The target is a flavin reductase from an unclassified Micromonospora.

Target sequence: MEPHRPLKPLWVCAGCGDPWPCAVARLLLRARHETDRVRLYVLLTAVFAQAARDLYTLNPYDTPRPHALFARFVDWSDPRFR

Starting minibinder sequence: MPLSREERRRIEDEYDARFKRALRELIRRRGGEFPPEVVEVFRKILEVPPSIILFFYLFFRSLPGEVFTAEEAAEFVGIHEELRRRLQ

This is the structural model for those sequences.
């Protein structure tokens, strides 16, 4: 079991309590996909879809800015796609 | 005069339907050509509510030439741009 996994539906890191993906989670994800960053980007978009639903359900009155939430979950993974 | 909440909801519902219809047509036309992880993203996008569907044009905008043709990316971005103009 990954120690730096997301605790849903709040999307905080189980290992450190930072917003997921935390710094450690990001490093591990990049290392696991070092030769296929398009695949990582795609997989993170699937994660983003669930996280957006969860976070919007928890706080529908203060909708996160779309670009900021996408940047948190997806855009950090490869600067080429920004 | 600014749009009412009800008018904004109707516009969002209209664009949700258009976005998902375009995506289902893409899946019908080329679904077997995409990697499994891309198809999984498509399934998740089809399940999101109208309040957040229009954030997902960024997926299509971000990957032209990698996963999507330029024409495919432009279609989803175009749906978003029409919504943005109507909500101004």
């Amino acid at each position: 079991m990954e120690p730096h996994r997301p605790l849903k539906p709040l999307w905080v890191c189980a290992g450190c309590g930072d917003p997921w993906p935390c710094a450690v989670a990001r490093l591990l994800l990049r290392a696991r996909h070092e030769t296929d960053r398009v695949r990582l980007y795609v997989l993170l978009t699937a994660v983003f879809a669930q996280a957006a639903r969860d976070l919007y359900t928890l706080n529908p009155y203060d909708t996160p800015r779309p670009h900021a939430l996408f940047a948190r979950f997806v855009d950090w993974s490869d600067p080429r796609f920004r | 005069m600014p749009l009412s909440r009800e008018e904004r909801r109707r516009i969002e519902d209209e664009y949700d339907a258009r976005f998902k219809r375009a995506l289902r047509e893409l899946i019908r036309r080329r679904g077997g050509e995409f990697p499994p992880e891309v198809v999984e993203v498509f399934r998740k996008i089809l399940e999101v509510p109208p309040s957040i569907i229009l954030f997902f044009y960024l997926f299509f905008r971000s990957l032209p030439g990698e996963v999507f043709t330029a024409e495919e990316a432009a279609e989803f971005v175009g749906i978003h741009e029409e919504l943005r103009r109507r909500l101004q």

All structures here are predicted, and every verdict on binding is computed from them rather than measured.

The first trial is p.Ser62Phe + p.Glu66Phe, and the prediction flags a possible large loss of affinity. In the starting binder, Ser62 hydrogen-bonds to target Tyr41, while Glu66, in the loop after helix 3, lies against target Val38 and Phe81. The variant cannot be placed reliably on the target. Two new rings may crowd this corner, but their effects cannot be separated.

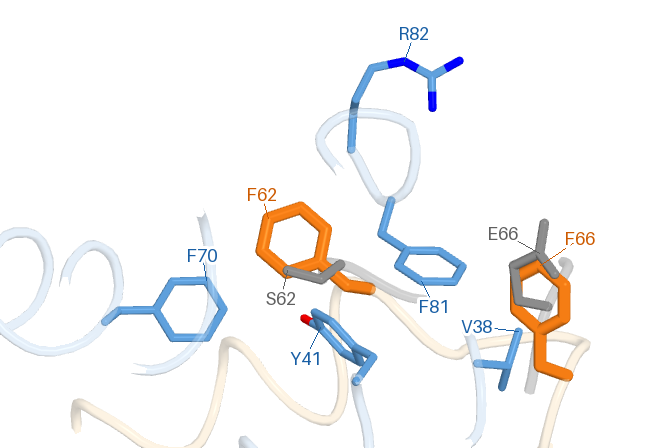
The p.Ser62Phe + p.Glu66Phe sites, with old side chains in gray, new ones in orange, and target residues including Val38, Tyr41 and Phe81 in blue. The close-ups each come from a single predicted structure, whose polar contacts are dashed; only those that persist from model to model count as bonds in the text.

On the next prediction, p.Glu37Leu + p.Glu47Lys would make binding much weaker than in the starting design. Both glutamates sit on binder helix 2, where Glu37 forms a salt bridge with target Arg39 and the backbone of Glu47 hydrogen-bonds to target Arg53. No dependable complex emerges. Removing two negative charges and adding a positive one near these arginines is plausibly unfavorable.

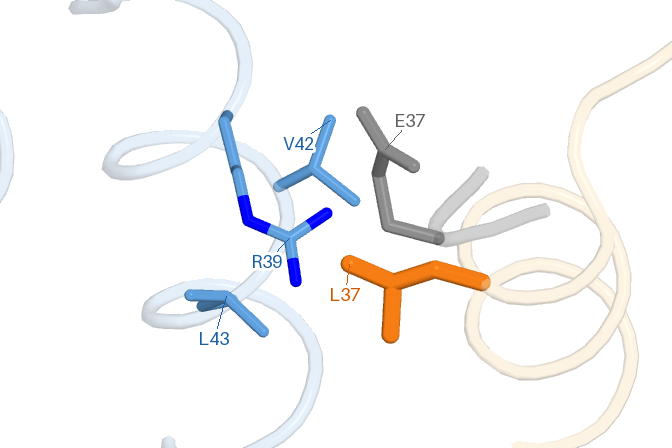
Binder p.Glu37Leu beside target Arg39, Val42 and Leu43.

The model estimates that p.Phe56Trp greatly diminishes binding. Phe56, on binder helix 3, rests against target Phe48 and Ala49. With tryptophan there, the binder's placement becomes uncertain, so there are no new contacts to interpret. Since this is a lone mutation, it suggests that the site suits a phenyl ring and has little room for the larger indole.

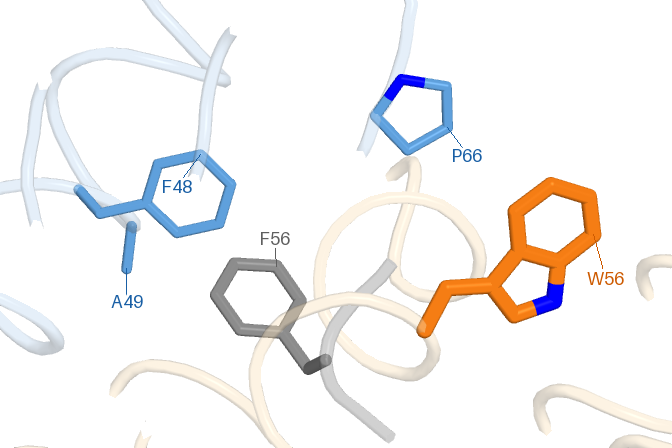
Binder p.Phe56Trp, overlaid on the earlier design's pose, with target Phe48, Ala49 and Pro66.

With p.Ile52Glu + p.Leu58Arg, the binder is predicted to hold the target far less avidly. Its loop residue Ile52 nestles against target Ala52, Arg53 and Tyr56, and Leu58 on helix 3 meets target Phe70. Both mutations put a charge where a hydrocarbon side chain was packing, and the variant has no convincing docked arrangement. Either could be responsible.

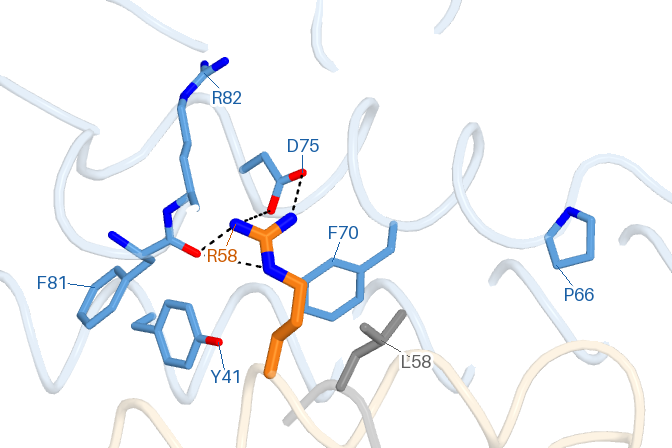
Binder p.Leu58Arg among target residues including Tyr41, Phe70 and Asp75.

For p.Val41Tyr + p.Pro49Lys, the computed flag is a possible steep drop in affinity. Val41 on binder helix 2 fits against target Val42, Thr45 and Ala46, while the loop residue Pro49 touches target Arg53. The variant's binding geometry is unresolved. Tyrosine may be too bulky for that close approach, or losing proline may loosen the loop.

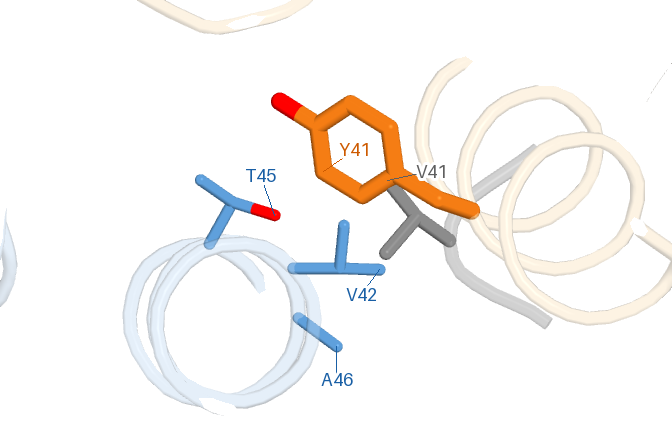
Binder p.Val41Tyr opposite target Val42, Thr45 and Ala46.

As modelled, p.Leu63Arg would make binding far weaker. Binder Leu63, just beyond helix 3, lies against the rings of target Tyr41 and Phe81. The arginine variant yields no trustworthy complex, but a likely explanation is that this aromatic patch prefers a nonpolar partner to a charged group that is costly to pull out of water.

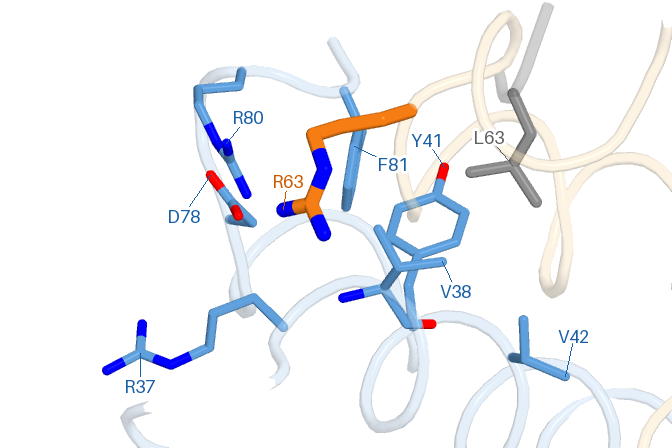
Binder p.Leu63Arg, superimposed on the earlier design's pose, with target residues including Val38, Tyr41, Arg80 and Phe81.

The model estimates that p.Lys44Glu + p.Pro49Arg sharply reduces binding. Lys44 on binder helix 2 lies across target Ala46 and Ala49, and binder Pro49 adjoins target Arg53. Again the binder finds no well-defined position. An arginine could repel target Arg53, although the charge reversal at binder position 44 may matter as much. The starting sequence remains the best design so far.

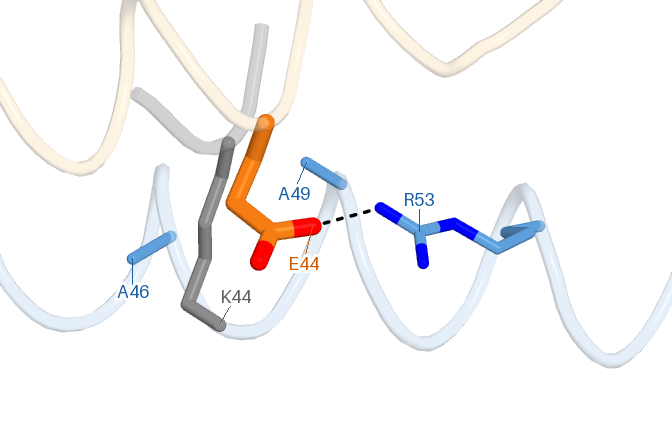
Binder p.Lys44Glu near target Ala46, Ala49 and Arg53.

With p.Leu58Phe, the prediction is that the binder may well bind more avidly. Where its leucine reached only target Phe70, the phenylalanine meets Tyr41, Thr45, Phe48, Phe70 and Val74. The ring appears to fill a largely aromatic hollow, outweighing the loss of packing between binder Glu37 and target Arg39 and between binder Lys44 and target Ala49. This mutation is carried forward.

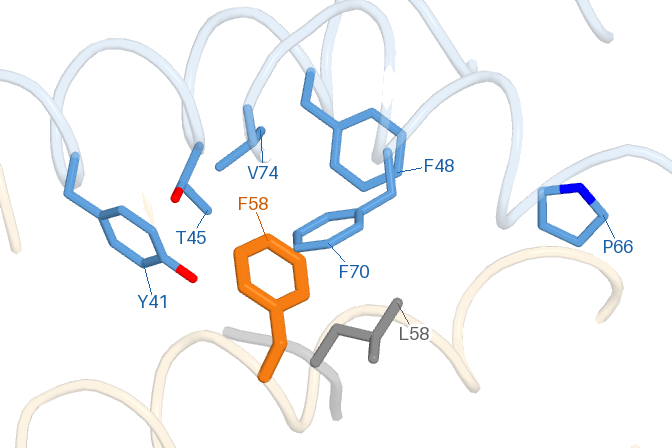
Binder p.Leu58Phe with target residues including Tyr41, Thr45, Phe48, Phe70 and Val74.

On that background, p.Phe58Lys is flagged for a large predicted loss of affinity. The lysine touches target Phe70, forms a salt bridge with Asp75 and makes a backbone hydrogen bond to Tyr41, but it gives up the ring's packing against target Tyr41, Thr45, Phe48 and Val74. The new polar contacts seem a poor exchange for a filled hollow.

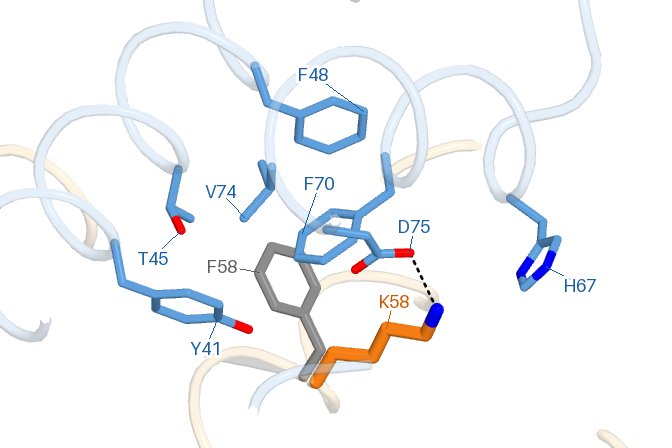
Binder p.Phe58Lys with target residues including Tyr41, Phe70 and Asp75.

By the next prediction, p.Glu47Asp + p.Phe58Trp would make binding weaker. Binder Asp47 preserves the salt bridge that Glu47 makes with target Arg53 in the best design so far, whereas binder Trp58 retains only target Phe70 as a partner. A poorly fitting indole is the more obvious suspect, though this trial does not isolate it.

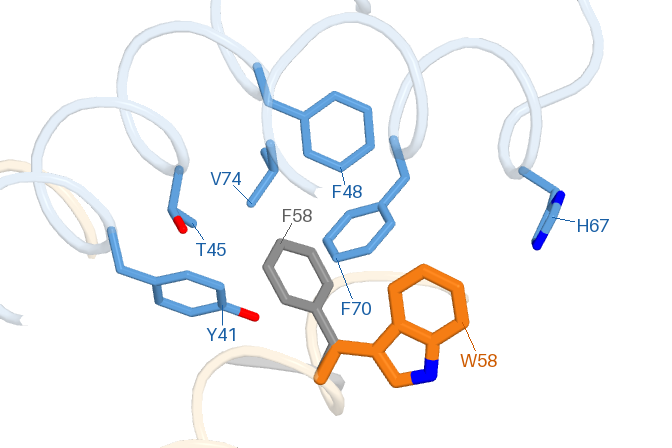
Binder p.Phe58Trp with target residues including Phe48, His67 and Phe70.

The model estimates that p.Phe58Met diminishes binding severely. Methionine is hydrophobic, yet it too reaches only target Phe70. Nearby, binder Ser62 loses a hydrogen bond to the backbone of target Phe81, and binder Leu63 loses its packing on that residue. Hydrophobicity alone appears insufficient at position 58, where the flat, rigid shape of phenylalanine probably matters.

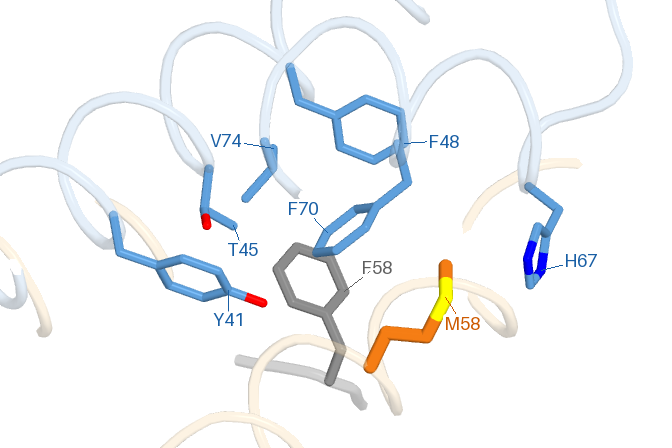
Binder p.Phe58Met with target residues including Tyr41, Phe48, Phe70 and Val74.

With p.Val41Met + p.Phe58Asn, the binder is expected to bind much less avidly. Its Met41 keeps valine's partners, target Val42, Thr45 and Ala46, but its small, polar Asn58 makes no consistent contact. Binder Ile52 gains target Pro66, and binder Phe55 gains target Phe48 and Phe70, without rescuing the variant. The vacated hollow is the likelier cause, although methionine may contribute.

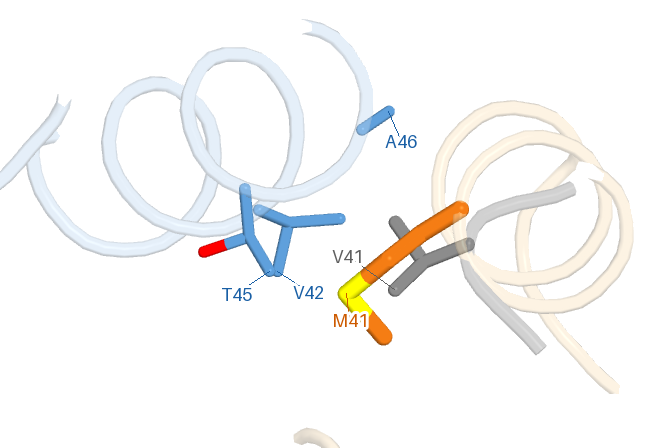
Binder p.Val41Met facing target Val42, Thr45 and Ala46.

For p.Glu37Asp, the prediction flags a possible gain in affinity. The shorter side chain keeps its negative charge and still touches target Val42. The differences lie elsewhere, as binder Ile52 picks up target Pro66 and binder Phe55 picks up target Phe48 and Phe70. Those same additions appear in the preceding trial, so the contacts do not fully explain the gain. Asp37 joins Phe58 in the best design so far.

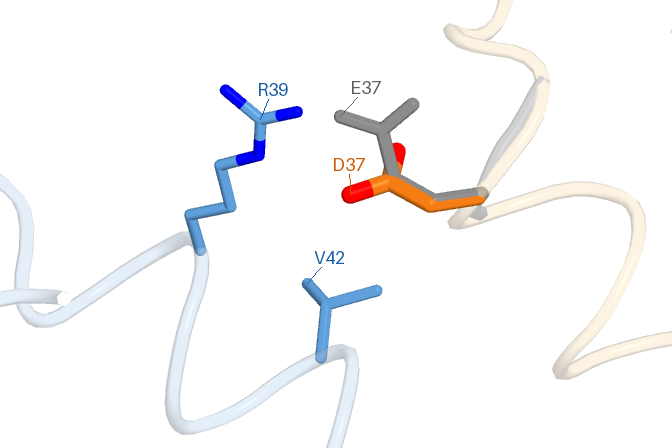
Binder p.Glu37Asp beside target Arg39 and Val42.

As computed, p.Val41Thr + p.Ser62Ala would make binding stronger. Binder Thr41 is about the size of valine and stays against target Thr45 and Ala46, while adding a hydrogen bond to the backbone of target Val42. Binder Ala62 gives up serine's hydrogen bond to target Tyr41 but packs against both that ring and Phe81. The contact of binder Phe58 with target Val74, which comes and goes between models, also returns. Either mutation could supply the benefit, and both are kept.

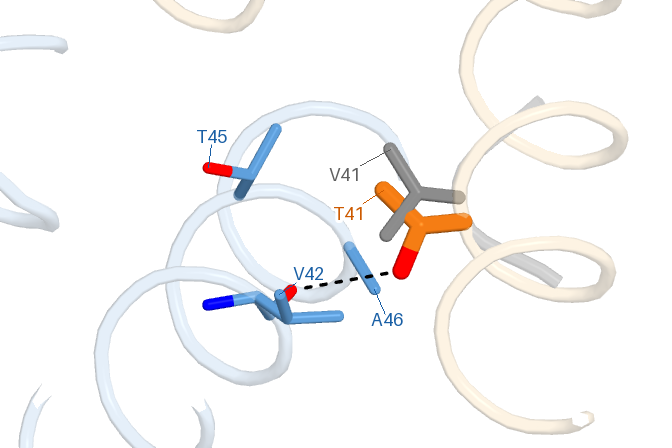
Binder p.Val41Thr opposite target Val42, Thr45 and Ala46.

The model estimates that p.Thr41Ile + p.Glu47Val greatly weakens binding. Isoleucine lacks the hydroxyl that binder Thr41 offers to the backbone of target Val42, and valine cannot reproduce the salt bridge from binder Glu47 to target Arg53. The variant has no reliable placement, so it is only an inference that one or both polar contacts are missed.

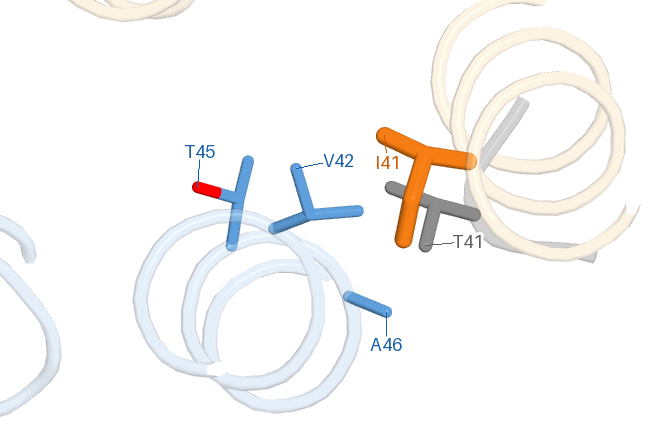
Binder p.Thr41Ile alongside target Val42, Thr45 and Ala46.

With p.Val38Thr + p.Phe56Tyr, the modelled binder may well bind far less avidly. Its Thr38, on helix 2, only grazes target Val42, where valine had packed. Its Tyr56 keeps the ring's contacts with target Thr45, Phe48 and Ala49 and adds a hydrogen bond to the Ala49 backbone. However, binder Asp37, Ile52 and Phe58 lose target Val42, Tyr56 and Thr45, respectively. One or both new hydroxyls may disturb how the binder sits.

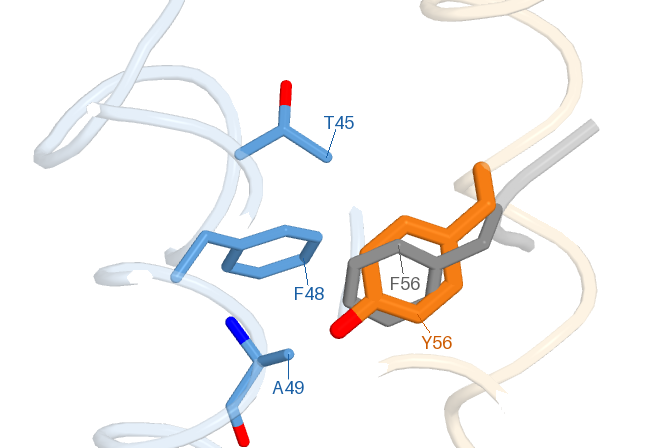
Binder p.Phe56Tyr with target Thr45, Phe48 and Ala49.

Tried alone on the best design so far, p.Phe58Trp is flagged by the prediction for a possible loss of affinity. The indole reaches target Tyr41, Thr45, Phe70 and Val74 but misses Phe48. The setback is milder than those seen earlier with lysine or methionine, consistent with a hollow that favors an aromatic ring and fits phenylalanine more closely.

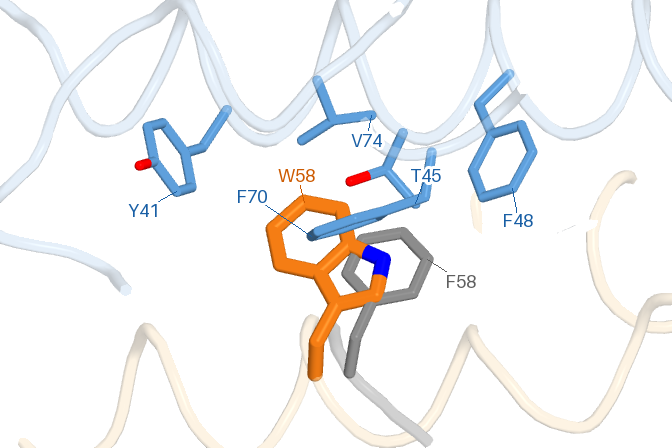
Binder p.Phe58Trp among target Tyr41, Thr45, Phe48, Phe70 and Val74.

According to the prediction, p.Phe59Thr would make binding much weaker. Phe59 on binder helix 3 spans target Tyr41, Val42 and Thr45, whereas threonine reaches only Tyr41. Binder Ile52 gains target Phe48 but loses target Tyr56, and binder Asp37 and Phe55 part from target Val42 and Phe48, respectively. The large ring probably helps seat its neighbors as well as covering its own patch.

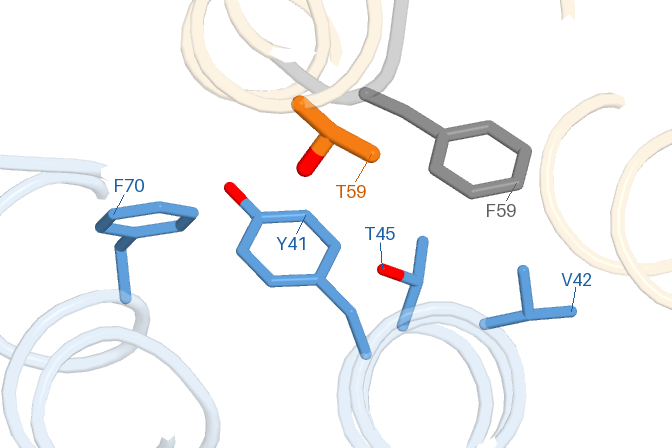
Binder p.Phe59Thr with target Tyr41, Val42, Thr45 and Phe70.

The best design overall carries p.Glu37Asp + p.Val41Thr + p.Leu58Phe + p.Ser62Ala. Its interface is modelled with confidence, and it is predicted to bind far better than the start.

Final sequence: MPLSREERRRIEDEYDARFKRALRELIRRRGGEFPPDVVETFRKILEVPPSIILFFYFFFRALPGEVFTAEEAAEFVGIHEELRRRLQ

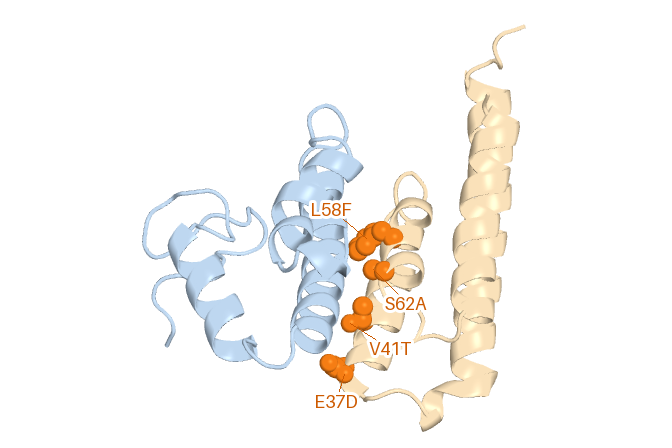
The whole final complex, with the target in pale blue, the binder in pale orange and the side chains that differ from the start as orange spheres.

Against this target, the predictions favor a hydrophobic, largely aromatic face on binder helix 3. Phenylalanine is the best residue tried at position 58, where it meets target Tyr41, Thr45, Phe48, Phe70 and Val74. Binder Phe56 and Phe59 cover the adjoining target helix, and single mutations support keeping both. Binder Phe55 extends the face toward target Pro66 and His67, though it is never varied. Beside target Tyr41 and Phe81, the favored binder residues are a nonpolar Leu63 and a small Ala62, the latter tested only as part of a pair.

Around that core, the predictions favor compact side chains where binder helix 2 approaches target Val42, namely Val38 and a hydrogen-bonding Thr41. They also favor acids at binder positions 37 and 47, which in the final model form salt bridges with target Arg39 and Arg53, and a nonpolar Pro49 and Ile52 against target Tyr56. Apart from the choice of aspartate over glutamate at 37, these preferences rest on paired mutations and are less certain. The changes to avoid, on these predictions, are a positive charge at binder position 58 or 63, tryptophan at 56 or 58, and loss of the ring at 58 or 59. An added hydrogen bond or salt bridge is unlikely to help if it comes at the cost of that close packing.